Scientist: A methionine lies in the middle of this site, on a helix of the regulatory protein RecX from a termite gut metagenome. Here are the sequences.

Target: MKSRMTENEALSSMAAYCSKAEHCRFEIRNKLLQNDELNDEAIERILNRLENENFINDERYTRSFVNDKFRFFKWGKMKIKQALYLKQIPSEIVNKQLSEIDEKEYLFVLHHLLEAKKKTISAKNQYEYNIKLIRYAMGKGFDLEDIKQCLEKQQKTKA

Starting minibinder: SEEKEKLEEILFAMMELMMKMMNSGDLSDESWKIIMELWNAMMRFLAILTGDDDDDDEEDEEEE

How does the binder meet that methionine?

Colleague: It is the target's M138, touched by binder F12 and M15 from the first helix and W39 and M43 from the second. An acidic tail follows those helices. All the structures and outcomes here are predictions, with no experiment behind them. Each mutant is built on the incumbent, the best design so far, and compared with it.

Scientist: What does D60M do in the tail?

Colleague: The modelled interaction is essentially unchanged. The aspartate rests against target W75, while methionine finds no lasting partner, so that contact seems dispensable.

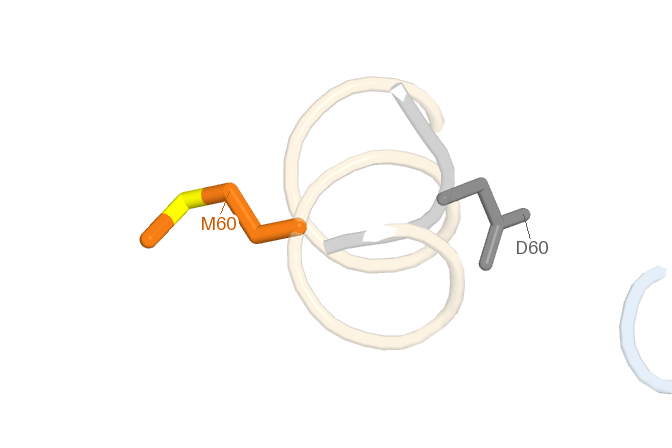
D60M with no target residue near enough to draw, the old binder overlaid on the new pose; close-ups show old side chains in gray, new ones in orange and target residues in blue. Dashes in these pictures mark polar contacts in a single prediction; the text counts only contacts that most of the models share.

Scientist: And D56E, nearby?

Colleague: Predicted binding holds level. Aspartate only grazes target Y136, and glutamate, with the same charge and more reach, settles nowhere.

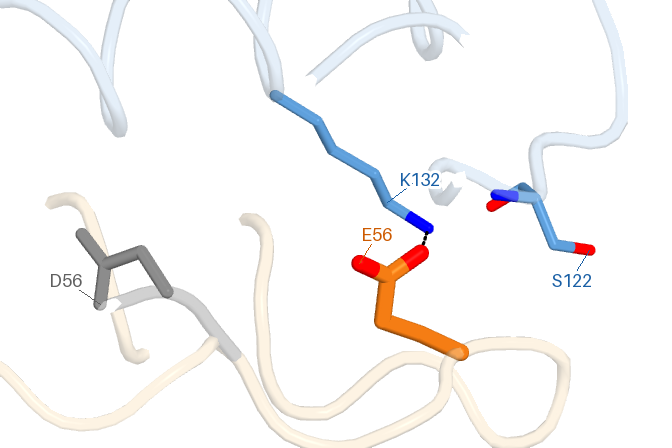
D56E with target S122 and K132, the old binder overlaid on the new pose.

Scientist: What about D29G, early in the second helix?

Colleague: It makes no real difference in the model. Packing against target Y85 goes, but the hydrogen bond to it survives, since that uses the binder's backbone.

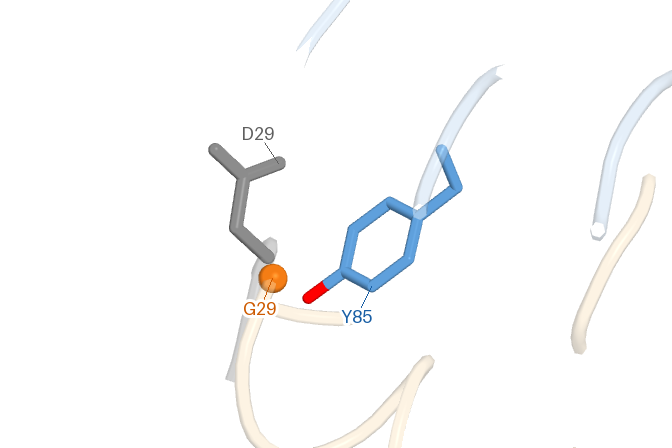
D29G with target Y85.

Scientist: How does D52Y fare, at the start of the tail?

Colleague: The computed interaction stays about the same. The salt bridge and backbone hydrogen bond to target R135 disappear. Tyrosine lies against target K132 and R135 and hydrogen-bonds to K117, which may compensate.

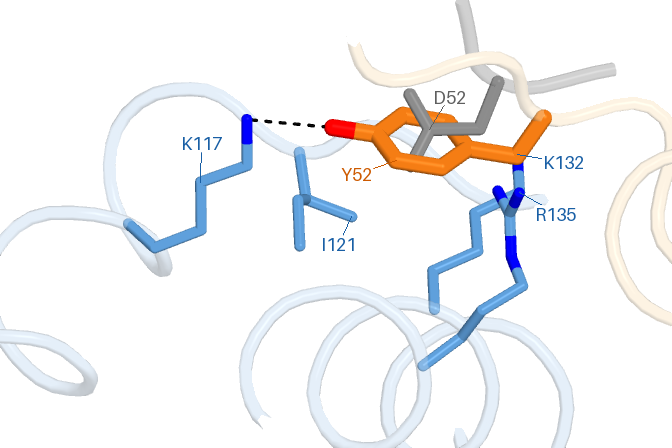
D52Y with target K117, I121, K132 and R135.

Scientist: Take E9K+M22L+L46M, spread over both helices.

Colleague: The modelled interaction gets weaker. Position 9 skims target Y127 either way, but L22 largely withdraws from target M78, and M46 loses the leucine's hold on R135. Binder M36 gains contact with M78. The lost packing could explain the decline, though no single swap can be blamed.

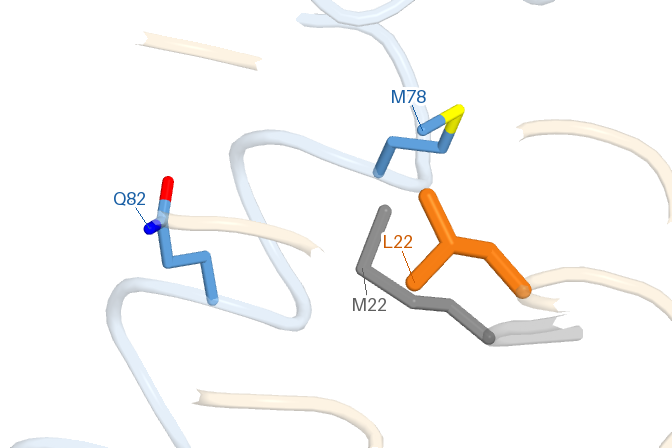
M22L with target M78 and Q82.

Scientist: And E5D+E8K+F12Y, all in the first helix?

Colleague: Predicted binding is far weaker, and the mutant has no reliable pose. In the incumbent, E5 and E8 hydrogen-bond to target Y127, while F12 lies on target I131, I134 and M138. A hydroxyl might be costly in that greasy patch, and the other swaps might disturb the Y127 contacts, but these are guesses.

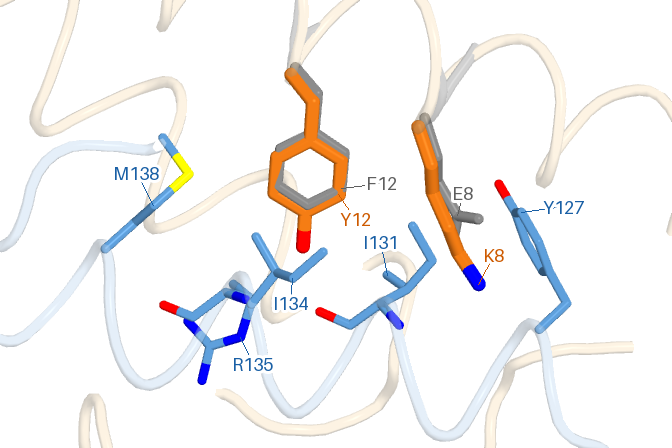
F12Y and E8K overlaid on the earlier pose, with target Y127, I131, I134, R135 and M138.

Scientist: What happens with F12L alone?

Colleague: The modelled interaction gets stronger, and this becomes the incumbent. Leucine touches the same target residues, I131, I134 and M138. Binder E8 now also reaches I131, and D54 forms a salt bridge with target K117. Perhaps a smaller side chain, still hydrophobic, lets the helix sit more snugly.

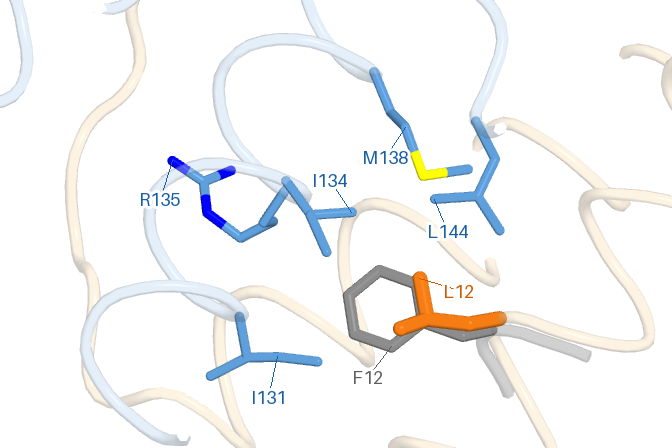
F12L with target I131, I134, R135, M138 and L144.

Scientist: With L12 in place, what comes of E8A+A47I+D57E?

Colleague: There is little net change in the prediction. A8 gives up the hydrogen bond to target Y127 and most contact with I131, E57 drops a salt bridge to target K79, and I47 meets R135 as alanine did. New hydrogen bonds may offset the losses: binder E9 to Y127, and the backbone of T50 and G51 to R135.

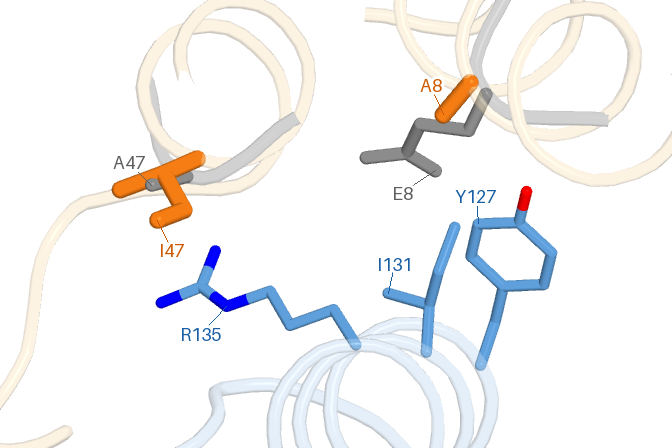
E8A and A47I with target Y127, I131 and R135.

Scientist: How about E64N, at the tail's tip?

Colleague: Computed binding is much as before. Glutamate pairs with target K87 but also sits near the like-charged E27. Asparagine loses both the attraction and the repulsion, which may cancel.

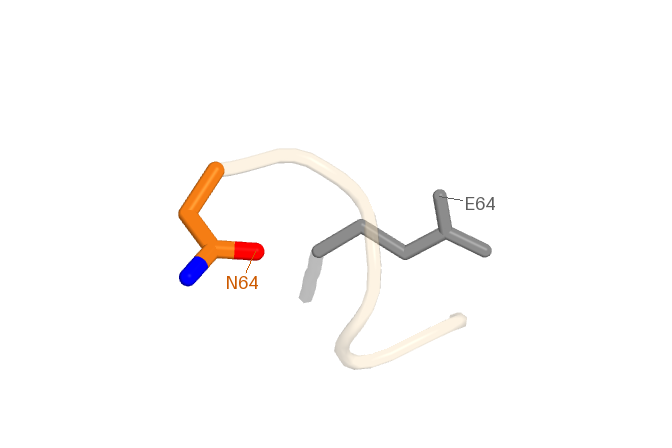
E64N, the old binder overlaid on the new pose, with no target residue near enough to draw.

Scientist: And E64Y?

Colleague: Again the modelled interaction holds steady. Tyrosine merely brushes target E27, Y61, K69 and K87, while binder D56 picks up a salt bridge to K117. The tip seems indifferent to these side chains.

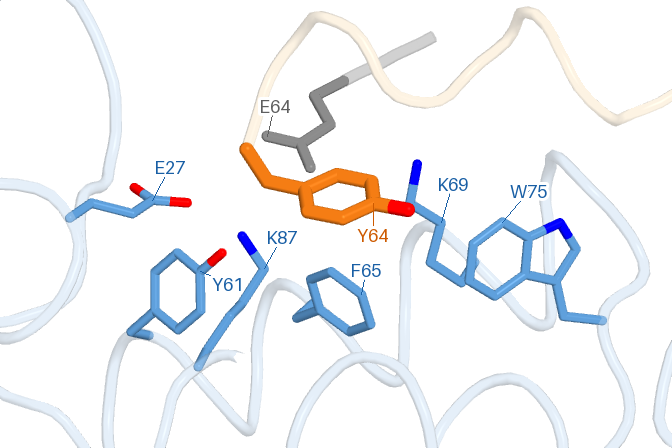
E64Y with target E27, Y61, F65, K69, W75 and K87, the old binder overlaid on the new pose.

Scientist: What does reversing a charge with E30K do in the second helix?

Colleague: It leaves predicted strength about where it was. Glutamate hardly reaches target Y85, and lysine has no regular partner. In the tail, E59 gains contact with target W75 and D54 loses its bridge to K117.

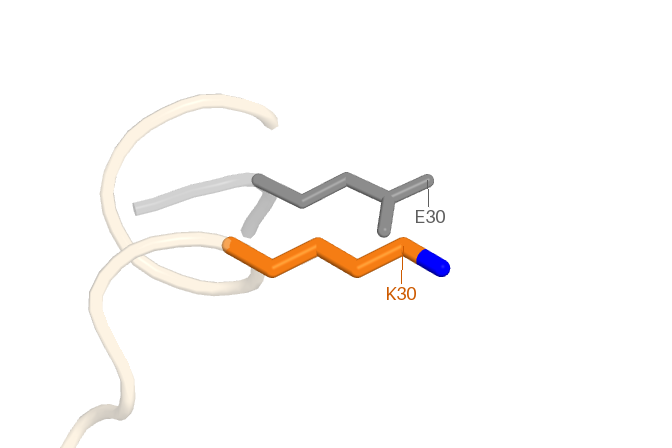
E30K, with no target residue near enough to draw.

Scientist: What about E5T+M43V+E63I?

Colleague: This mutant's modelled interaction is weaker. T5 still touches target Y127 but lacks the backbone hydrogen bond, and position 63 is unengaged either way. M43 spans target R135 and M138, whereas valine reaches only G139. Valine is short and a poor helix former, so it is a plausible cause, though untested alone.

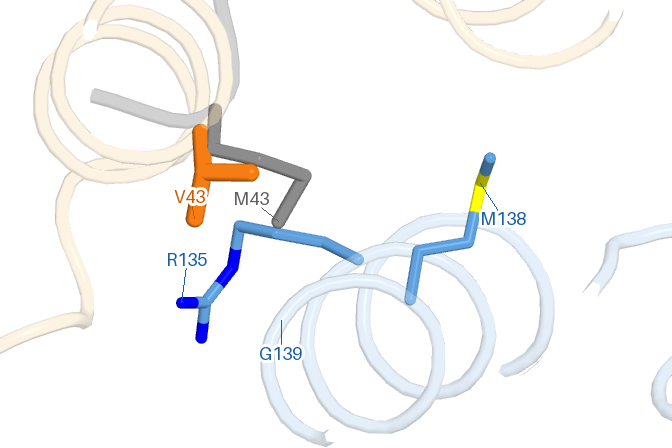
M43V with target R135, M138 and G139.

Scientist: And K33D, in the second helix?

Colleague: No clear shift appears in computed binding. Aspartate keeps lysine's contact with target Y85 and adds a hydrogen bond. Binder M22 gains contact with target Q82, and the D54 bridge lapses. Either charge seems acceptable here.

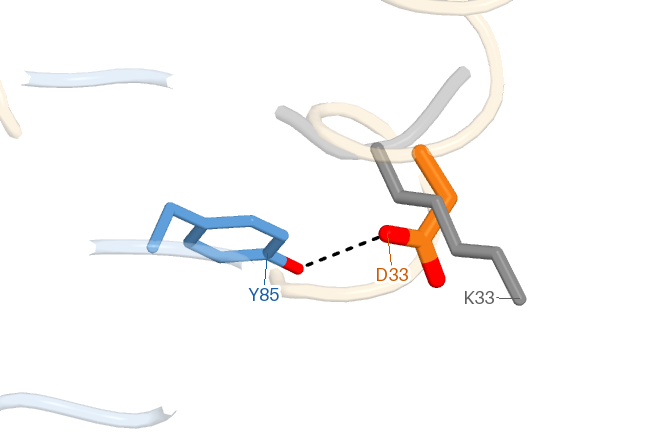
K33D with target Y85.

Scientist: What does D52E give?

Colleague: A comparable modelled interaction. The longer acid still leans on target R135, but its salt bridge moves from there to K132, apparently an even trade.

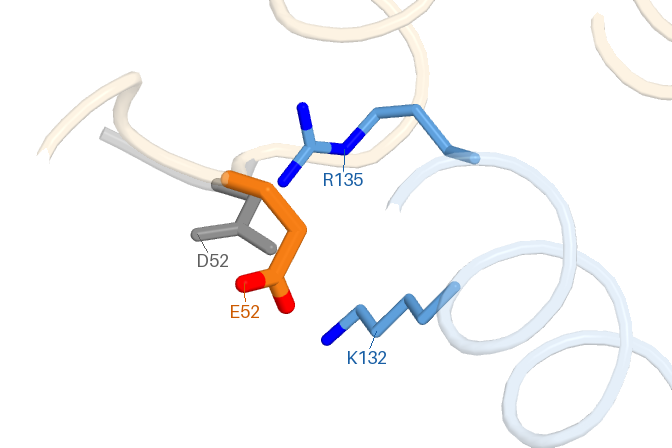
D52E with target K132 and R135.

Scientist: How does M19Q do, in the first helix?

Colleague: It strengthens the modelled interaction and takes over as incumbent. Glutamine preserves methionine's packing against target M78 and D143 and adds hydrogen bonds to the backbone of target F142 and L144. An amide of similar length can satisfy polar backbone groups that methionine cannot, which probably explains the gain, even though the D54 bridge goes.

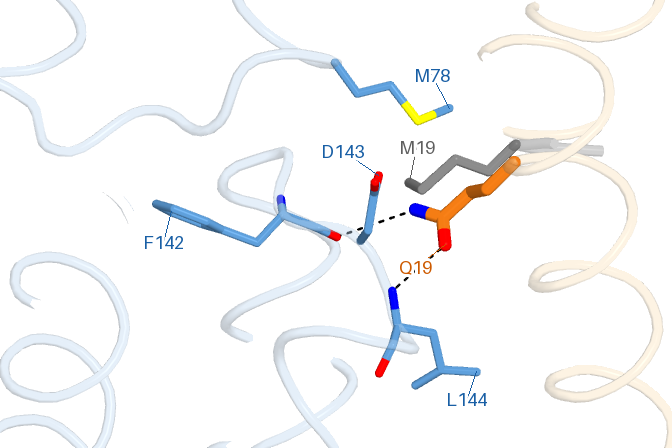
M19Q with target M78, F142, D143 and L144.

Scientist: From there, what about Q19L+A47N+E59M?

Colleague: Predicted binding weakens. Leucine keeps the packing but cannot make those backbone hydrogen bonds. N47 adds a hydrogen bond to target R135, and position 59 stays free. Binder E16, N23 and W39 also lose their links to target K148, D143 and M78, respectively. That fits a role for the glutamine's amide, although the swaps come together.

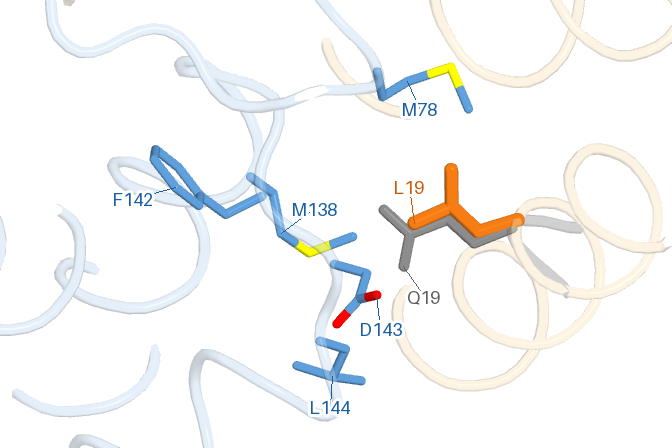
Q19L with target M78, M138, F142, D143 and L144.

Scientist: And N23M+W39Y+M43L, across both helices?

Colleague: The modelled interaction gets stronger, making this the incumbent. Position 23 trades a hydrogen bond to target D143 for packing against M78 and K81. Y39 stays on target M138 but leaves M78, and L43 covers M138 and G139 instead of R135 and M138. Binder E16 loses its bridge to K148. The hydrophobic surfaces may fit better overall, but the credit belongs to the set.

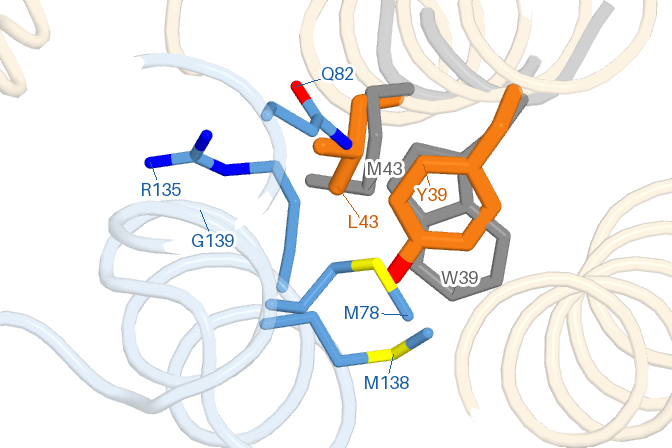
M43L and W39Y with target M78, Q82, R135, M138 and G139.

Scientist: What does D29P do?

Colleague: The prediction scarcely moves. Here aspartate has only a faint contact with target Y85, and the proline mutant makes a backbone hydrogen bond to it. Proline is often tolerated near the start of a helix.

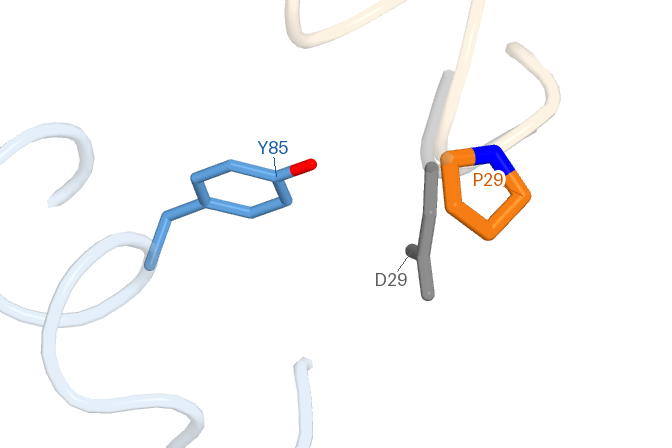
D29P with target Y85.

Scientist: And E61W, in the tail?

Colleague: Modelled binding remains similar. Neither side chain engages the target consistently, so the large ring has nothing evident to offer. Binder L46 also slips off target I131.

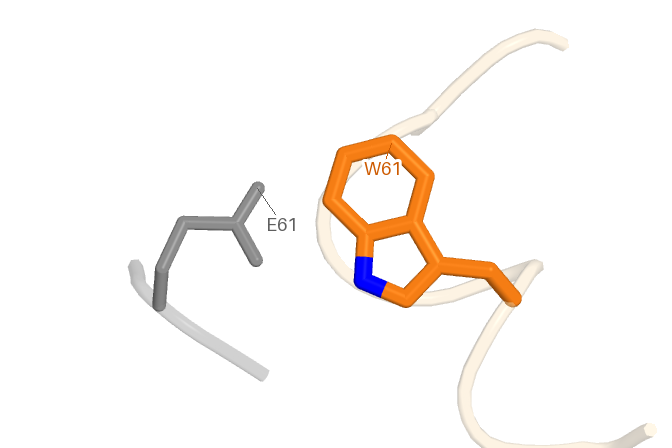
E61W, the old binder overlaid on the new pose, with no target residue near enough to draw.

Scientist: Which design comes out best overall?

Colleague: The one carrying F12L+M19Q+N23M+W39Y+M43L. Its predicted interaction is far stronger than the starting design's, and its interface is modelled with confidence.

Final sequence: SEEKEKLEEILLAMMELMQKMMMSGDLSDESWKIIMELYNAMLRFLAILTGDDDDDDEEDEEEE

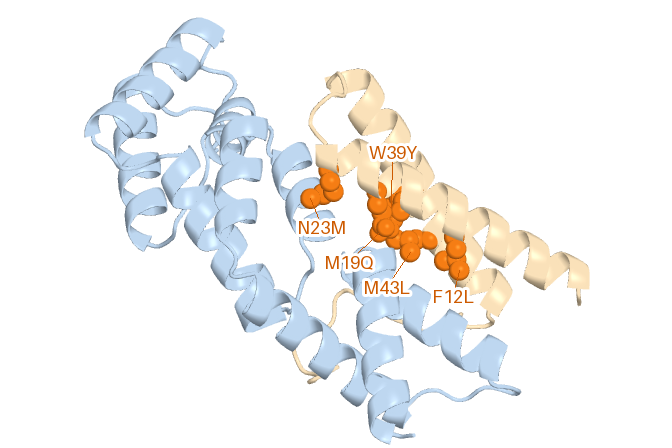
The final complex, with the target pale blue, the binder pale orange and side chains that differ from the start as orange spheres.

Scientist: So what does this target want from a binder?

Colleague: The predictions favor hydrophobic cover around target I131 and M138, with leucine preferred to phenylalanine at binder position 12, alongside M15, Y39 and L43. At 19 they favor glutamine, which can both pack and hydrogen-bond to the backbone of the target's F142 to L144 stretch. The best design also sets M22 and M23 against target M78, W32 and M36 against Q82 and Y85, and E5 and E8 against Y127, though none is tested alone.

Be wary of combinations that strip packing from binder positions 22 and 46, shorten 43 to valine or remove the amide at 19, and especially of E5D+E8K+F12Y. The tail swaps tried alone, and those at 29, 30 and 33, bring no predicted gain, even when they add a hydrogen bond.